The starting design is an 82-residue minibinder that lays its first helix across the strands and neighbouring loops of its target, a DUF4625 domain-containing protein from Persicobacter. All structures and binding changes described here come from computational prediction, not from the lab.

Target sequence: MKKLLFAFVLGTFFSSCSSDDNNDNTVAPEVTINQLADETEEHDGEEMALVEPGEELYLNADITGKNKIASYKFDIHFAGDDHDHRTSSTDVEWSWNKIEELEGDVYEIKIDENIVMVPDEIEGNHIKEGKYHFAVFAIDEFGNETVARQDLLIEHHDHEH

Starting binder: QPLSKEEQINIQSFKNNVKFLMRIVAGKIRAALVQAGAGTEELERRIAEVMEAGRRRLEREEAEFLERLARIRREAAERARQ

Folding the sequences together gives this model.
């Protein structure tokens, strides 16, 4: 019965906390973002990953676990607007996520690819340029979660010079 | 009437977040059953039941949302013809 399964989960959380001889069941995955985007720009004294609207976003990341990795997810959302030289009331926030469900005995995932095409427009409106939050989430077979986060600047660069 | 691009994005994001949560719950149940000495076949069967129930619930909620949206749009179209 579904209720019995949920009640069992709650009781087991407390049991898991009392055992120190099986720490592998509580060891979350490790997530390392090695590189986000192909370009960078100095922003407030820090180097920040940079991608232009209409271009692909590159990711190099490693996900490893002592336990089997069950799933990982990418998430991107708008965080703030501090570079808006051409403000339009019709600019729209862009958000994106993608989930991967894994089958089999996977303890290591290496991501080295363009993960998404950053849109220039959504339904005829330009996306907001500025700071976005990027995150990689990972969950193992025992429900231990970890996240790695990095700021991402999405804006056009004028290359005519 | 088709969903807007923004509506499609929001629905997909919601579904992905629910799937992620279901994986957390299934993992906690797996840990509990391992702690209790459950065999591999029983463990996999119970996890599959939880995941299938969650999937059916998500499909039902999405279908109900789309049906509600379709009703609203039909009613708006009929008012516009009068």
């Amino acid at each position: 019965m579904k209720k019995l399964l949920f009640a069992f989960v709650l009781g087991t959380f407390f049991s898991s906390c009392s055992s120190d001889d099986n720490n592998d069941n509580t060891v979350a995955p490790e997530v390392t973002i090695n590189q986000l985007a192909d370009e960078t720009e100095e922003h407030d004294g820090e180097e920040m990953a940079l991608v232009e609207p209409g271009e692909e976003l590159y990711l190099n990341a490693d996900i490893t676990g002592k336990n089997k990795i069950a799933s990982y997810k990418f998430d991107i959302h708008f965080a703030g607007d501090d570079h808006d030289h051409r403000t339009s009331s019709t600019d729209v926030e862009w958000s994106w996520n993608k989930i991967e469900e894994l089958e089999g005995d996977v303890y290591e995932i290496k991501i080295d690819e363009n993960i998404v095409m950053v849109p220039d427009e959504i339904e005829g409106n330009h996306i907001k340029e500025g700071k976005y939050h990027f995150a990689v989430f990972a969950i193992d077979e025992f429900g231990n979660e970890t996240v790695a986060r990095q700021d991402l600047l999405i804006e056009h660069h004028d290359h005519e010079h | 009437q088709p969903l807007s691009k923004e509506e499609q994005i929001n629905i997909q994001s919601f579904k992905n977040n629910v799937k992620f949560l279901m994986r957390i719950v299934a993992g906690k149940i797996r840990a509990a059953l391992v702690q209790a000495g459950a065999g591999t076949e029983e463990l996999e069967r119970r996890i599959a039941e939880v995941m299938e129930a969650g999937r059916r619930r998500l499909e039902r909620e999405e279908a109900e949302f789309l049906e509600r949206l379709a009703r609203i749009r039909r009613e708006a179209a009929e008012r516009a013809r009068q």

Midway along that helix, the binder's Phe20 sits among target residues Ser71, Tyr72, Lys73, Ile99, Phe137, Ala138, Ile139 and Glu145. Toward one end, binder Ser13 and Asn16 hydrogen-bond to target Asn97, Asn17 bonds to target Lys73, and Lys5 rests on target Ile122 and Glu123. Toward the other, binder Arg30 and Ala31 meet the target's Phe142 loop. Each candidate makes its swaps in the current lead, initially this design, and is compared with it.

The first candidate carries A32V, at a first-helix alanine with no lasting target contact. Our model estimates that the swap leaves binding about the same, so it is not kept. The binder settles a little differently, but valine finds no partner either, which probably explains the indifference.

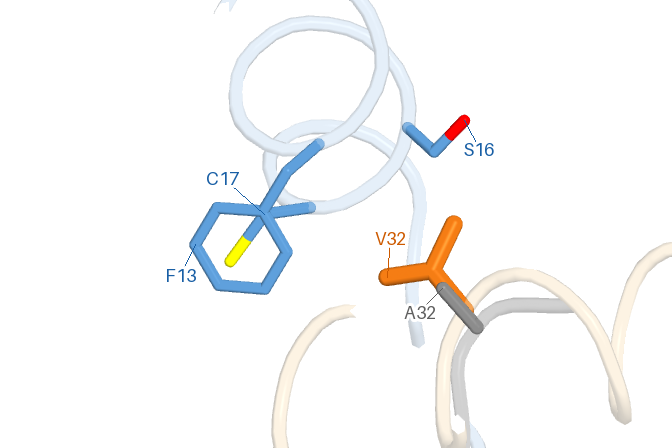
A32V with target Phe13, Ser16 and Cys17, the old binder overlaid on the new pose; close-ups show the old side chain in gray, the new in orange and target residues in blue. Here and below, any dashes link polar atoms that lie close in one sampled model; the description keeps to bonds found in a majority of the models.

F20L replaces the aromatic ring at the middle of the interface. Should the binder carry it, its predicted affinity will hold roughly steady, and Phe20 stays. Leucine reaches less of the surface but keeps target Lys73, Ile99, Phe137 and Ile139, suggesting that covering this largely nonpolar core matters more than aromaticity.

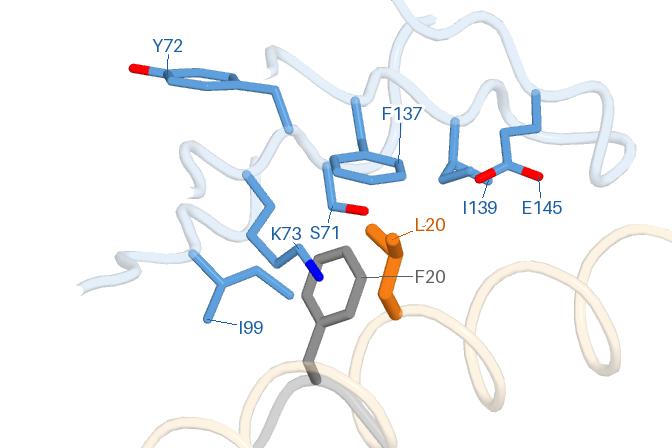
F20L with target Ser71, Tyr72, Lys73, Ile99, Phe137, Ile139 and Glu145.

Next come E6Q and R23L, both in the first helix. Binder Glu6 only grazes target Glu123, while Arg23 forms a salt bridge with target Glu101. Provided both swaps are present, the binder's hold is predicted to tighten, and this becomes the current lead. Leu23 lies against target Glu101 and Ile139, and binder Lys19 takes over the salt bridge as the helix repositions. Gln6 brushes target Glu93, Ile122 and Glu123. Either added nonpolar contact or the removal of a negative charge near glutamates could account for the gain.

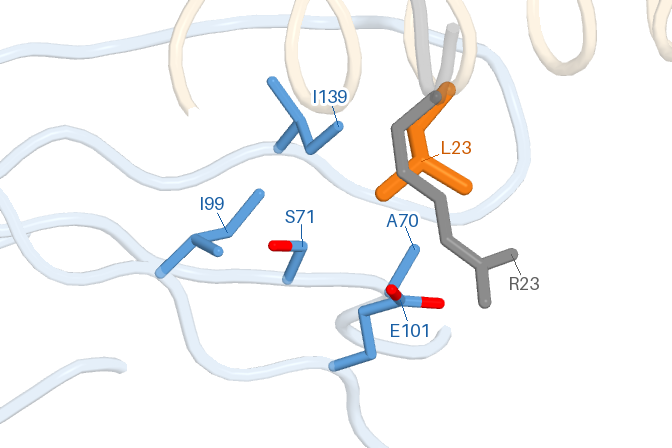
R23L with target Ala70, Ser71, Ile99, Glu101 and Ile139.

S13V and V34E alter two widely separated sites on that helix. In the current lead, Ser13 just skims target Asn97, as Val34 does target Asn25. With both in place, the binder is predicted to outperform the lead, which it replaces. Val13 nestles against target Ser95, Trp96 and Asn97 and makes a backbone hydrogen bond with Asn97, while Glu34 reaches target Phe142. The second helix also gains a salt bridge, from binder Arg57 to target Glu145. Better packing at both sites is a plausible cause, though the shares cannot be separated.

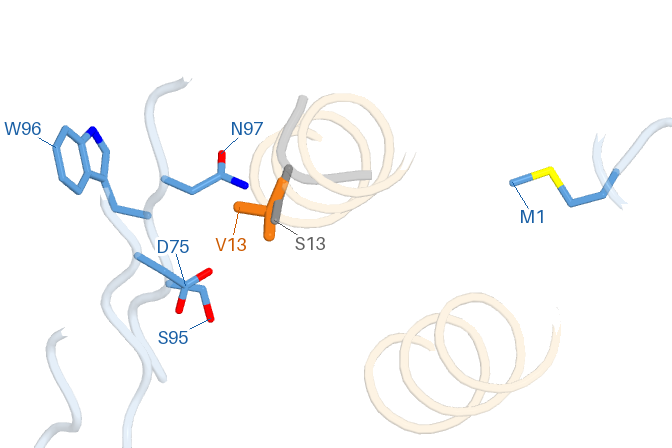
S13V with target Met1, Asp75, Ser95, Trp96 and Asn97.

V13A and E34V revisit those positions, where valine covers target Ser95 to Asn97 and glutamate leans on Phe142. Our model estimates that the pair diminishes binding, so the lead stands. Ala13 touches only Asn97, without the backbone bond, and Val34 has no consistent partner. Both side chains seem too short to maintain the earlier contacts.

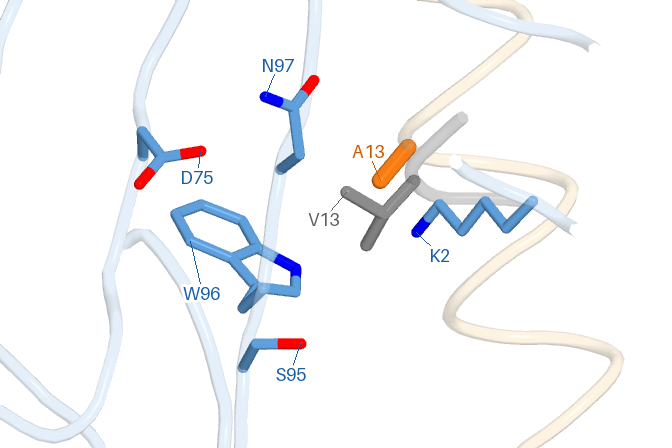
V13A with target Lys2, Asp75, Ser95, Trp96 and Asn97.

I24K changes a residue resting on target Ile139, and A53E a second-helix residue clear of the target. Should the binder carry both, its predicted affinity will fall, and neither is kept. Lys24 still meets Ile139 and adds target Gly143 and a salt bridge with Glu145, while Glu53 touches nothing. However, the binder moves, and its Gln6 and Val13 lose contacts. The new charge pair may not repay that disturbance.

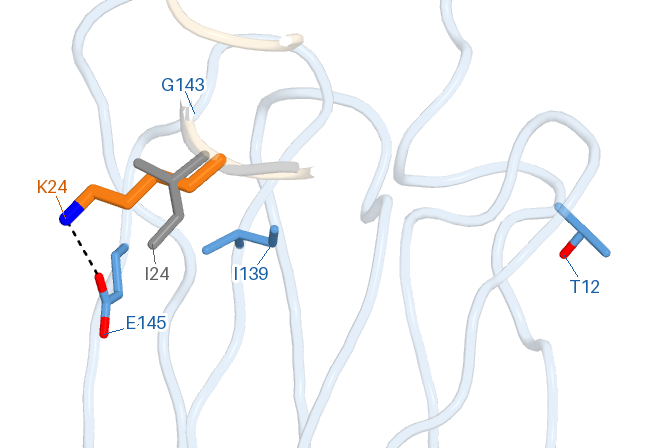
I24K with target Thr12, Ile139, Gly143 and Glu145.

The next candidate combines F20K, in the central patch around target Phe137, with E59R, at a second-helix position that makes no regular contact. Provided both are present, the modelled hold loosens sharply, and the lead is unchanged. Lys20 pairs with target Glu145 but gives up Ile99 and sits near the like charge of Lys73. Arg59 stays off the target. Since leucine was tolerated at position 20, charge in this greasy patch is the likelier culprit.

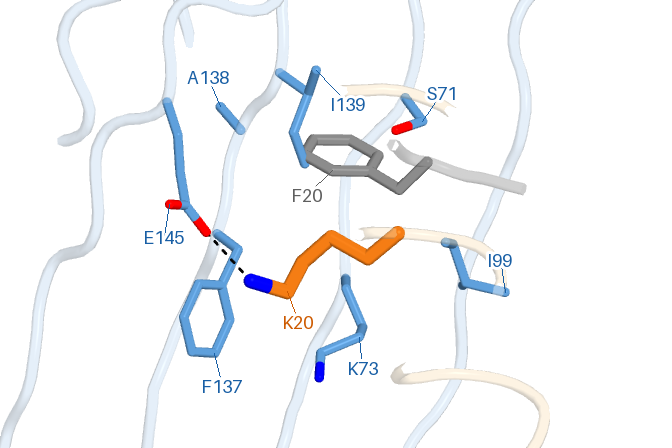
F20K with target Ser71, Lys73, Ile99, Phe137, Ala138, Ile139 and Glu145.

K28R comes with R55Y. Binder Lys28 lies on target Gly143 and shares a backbone hydrogen bond with Phe142, whereas Arg55, in the second helix, has no fixed partner. With these in place, the binder is predicted to underperform the current lead, and both are dropped. Arg28 keeps the backbone bond and adds bonds to target Gly143 and Asn144, and Tyr55 bonds to target Glu101. Their price may be the altered seating, which breaks binder Arg57's salt bridge and Gln6's bond to the backbone of target Glu93.

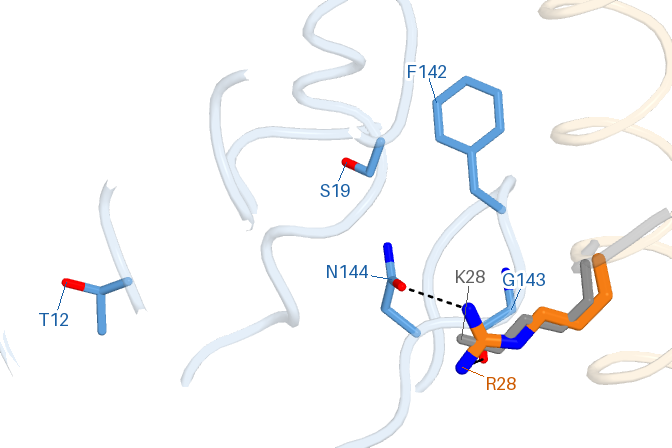
K28R with target Thr12, Ser19, Phe142, Gly143 and Asn144.

N16P and K19R sit a helical turn apart. Binder Asn16 bonds to target Asn97 and touches Ile99, while Lys19 touches Ile99 and pairs with Glu101. Our model estimates that these swaps weaken binding, so they are set aside. Arg19 reproduces lysine's contacts. Pro16 still touches its neighbours but loses the hydrogen bond, and binder Val13 loses its own bond to Asn97. Proline lacks a backbone NH and may distort the helix here.

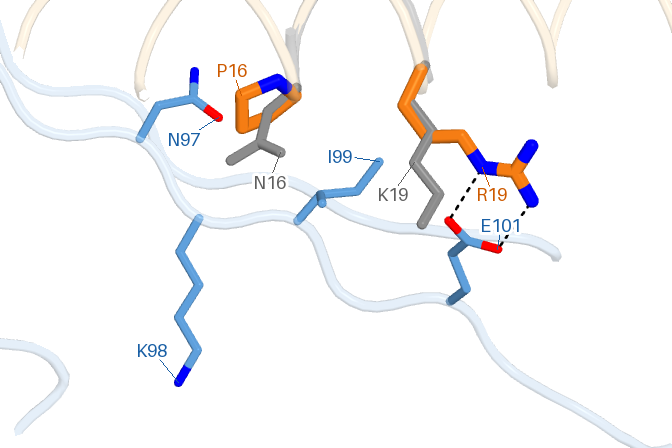
N16P and K19R with target Asn97, Lys98, Ile99 and Glu101.

R30K is made alone, at an arginine that bonds to the backbone of target Glu141 and rests on Phe142. Should the binder carry it, its predicted affinity will rise, making this the current lead. Lys30 keeps Phe142 and forms a salt bridge with Glu141, despite the nearby positive charge of target Lys68. Binder Arg71 also comes to lie against target Glu93. The direct charge pairing probably helps, perhaps along with the adjusted position of the second helix.

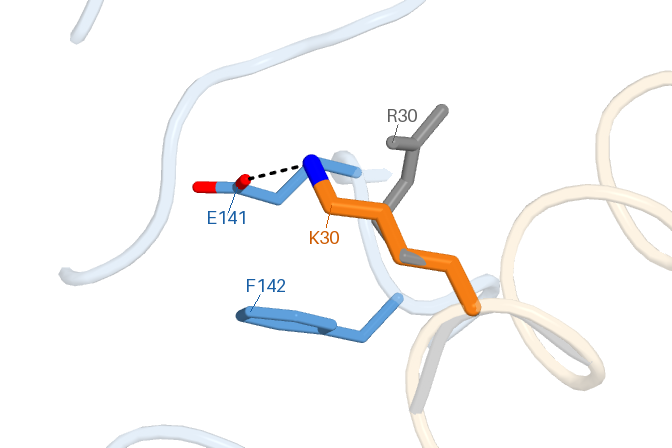
R30K with target Glu141 and Phe142.

E34Q and E75P affect one helix each. Binder Glu34 contacts target Phe142, and Glu75 pairs with target Lys128 while lying near Glu93. Provided both are present, the binder's hold is expected to loosen greatly, and the candidate is discarded. Gln34 keeps Phe142, but Pro75 leaves the target, and binder Arg71 and Arg79 lose contacts with target Glu93 and Thr90. That pattern points to proline disrupting the second helix, although the swap is not tested alone.

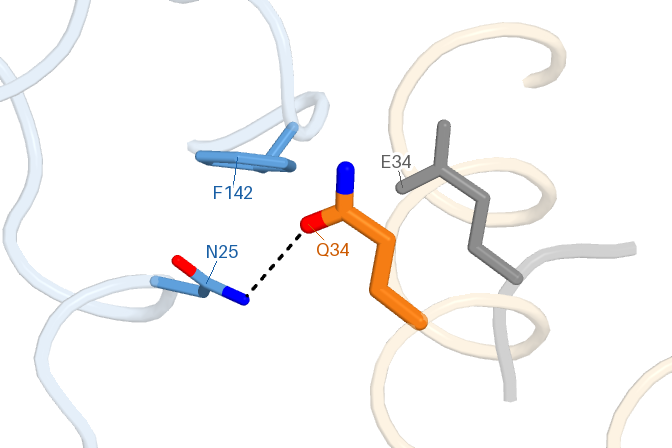
E34Q with target Asn25 and Phe142.

K19N and E75K change the binder residues that form salt bridges with target Glu101 and Lys128, respectively. With both in place, the binder is predicted to fall short of the lead, which stays. Asn19 retains Ile99 but offers Glu101 only a hydrogen bond. Lys75 finds target Asp82, yet now puts a positive charge beside Lys128. Losing either original charge pair could explain the decline.

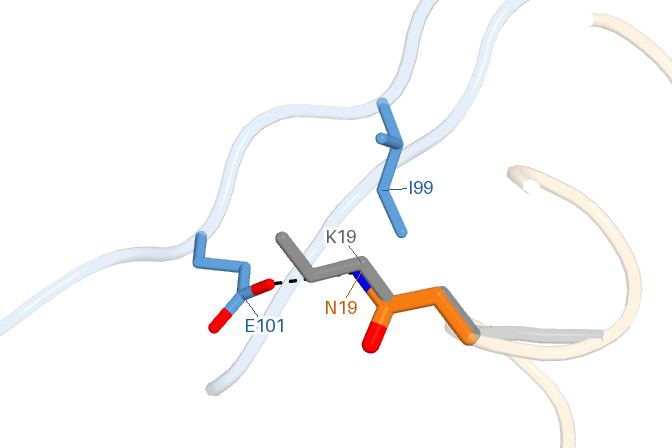
K19N with target Ile99 and Glu101.

N16S is paired with I24K, replacing binder residues that touch target Asn97 and Ile99 in the first case and Ile139 in the second. Our model estimates that binding drops substantially, so neither is retained. Ser16 still bonds to Asn97 but no longer reaches Ile99, and binder Val13 and Asn17 lose their bonds to Asn97. Lys24 only skims the surface, this time without a salt bridge. Packing appears to thin on both sides of the binder's Phe20.

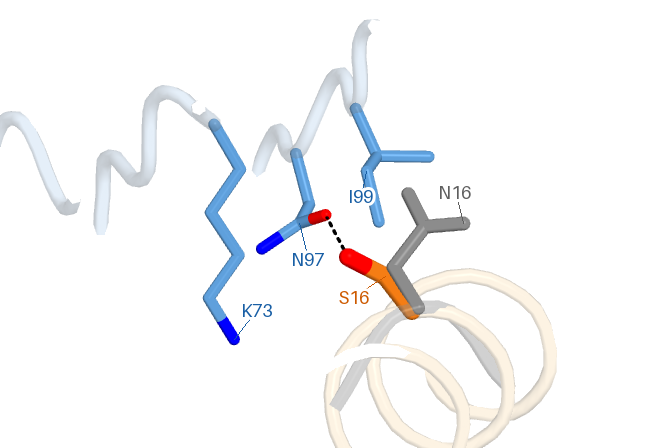
N16S with target Lys73, Asn97 and Ile99, the old binder overlaid on the new pose.

K19R and K30R put arginine in place of the lysines paired with target Glu101 and Glu141. Should the binder carry both, its predicted affinity will fall steeply, and the lysines stay. Arg19 again preserves the local contacts, while Arg30 trades its salt bridge for a bond to the Glu141 backbone. Binder Arg57 and Arg71 also lose their salt bridges. This fits the earlier preference for Lys30, though a cost from Arg19 cannot be excluded.

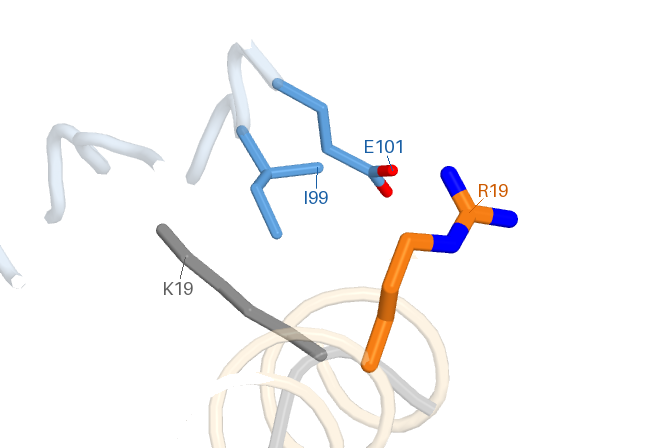
K19R with target Ile99 and Glu101, the old binder overlaid on the new pose.

Q12L changes a first-helix residue at the fringe of target Asn97. Provided it is present, the modelled hold stays about the same, and Gln12 remains. Leucine makes the same glancing contact, probably too remote for its hydrophobicity to count.

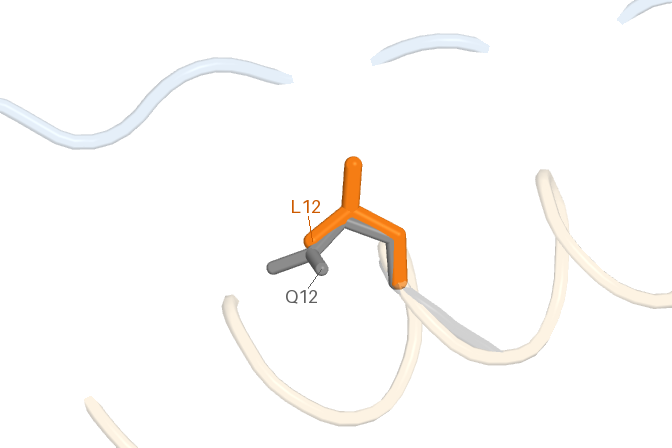
Q12L, with no target residue close enough to be drawn.

The best design overall carries E6Q, S13V, R23L, R30K and V34E. Its predicted binding is far better than the starting design's, and its interface is modelled with confidence.

Final binder: QPLSKQEQINIQVFKNNVKFLMLIVAGKIKAALEQAGAGTEELERRIAEVMEAGRRRLEREEAEFLERLARIRREAAERARQ

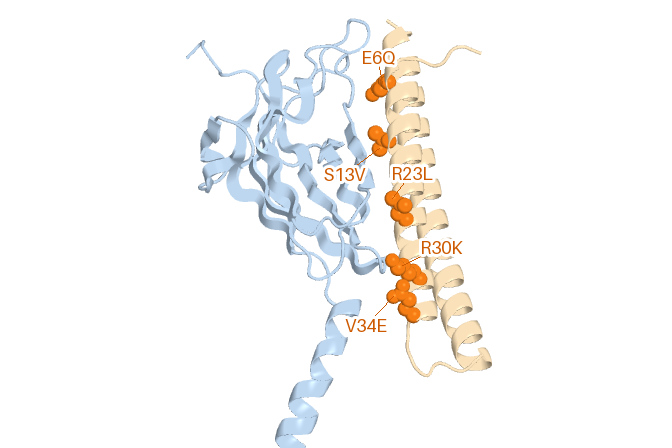
The final complex, with the target in pale blue, the binder in pale orange and side chains that differ from the start as orange spheres.

For this target, the predictions favor a nonpolar centre on the binder's first helix: phenylalanine or leucine at position 20 over target Ile99, Phe137 and Ile139, flanked by Leu23 and Ile24. Along the target's Asn97 strand, they favor valine at 13 and hydrogen-bonding asparagines at 16 and 17, with neutral Gln6 farther out near the acidic loops. At the Phe142 loop, they favor lysine at 30, the best-isolated gain, and a side chain at 34 long enough to reach the ring.

Around that centre, the preferred design pairs binder Lys19, Arg57, Arg71 and Glu75 with target Glu101, Glu145, Glu93 and Lys128, respectively. Judging from paired swaps, the predictions argue against lysine at 20 or 24, proline within either helix, smaller side chains at 13 or 16, and new polar bonds that come at the expense of contacts elsewhere.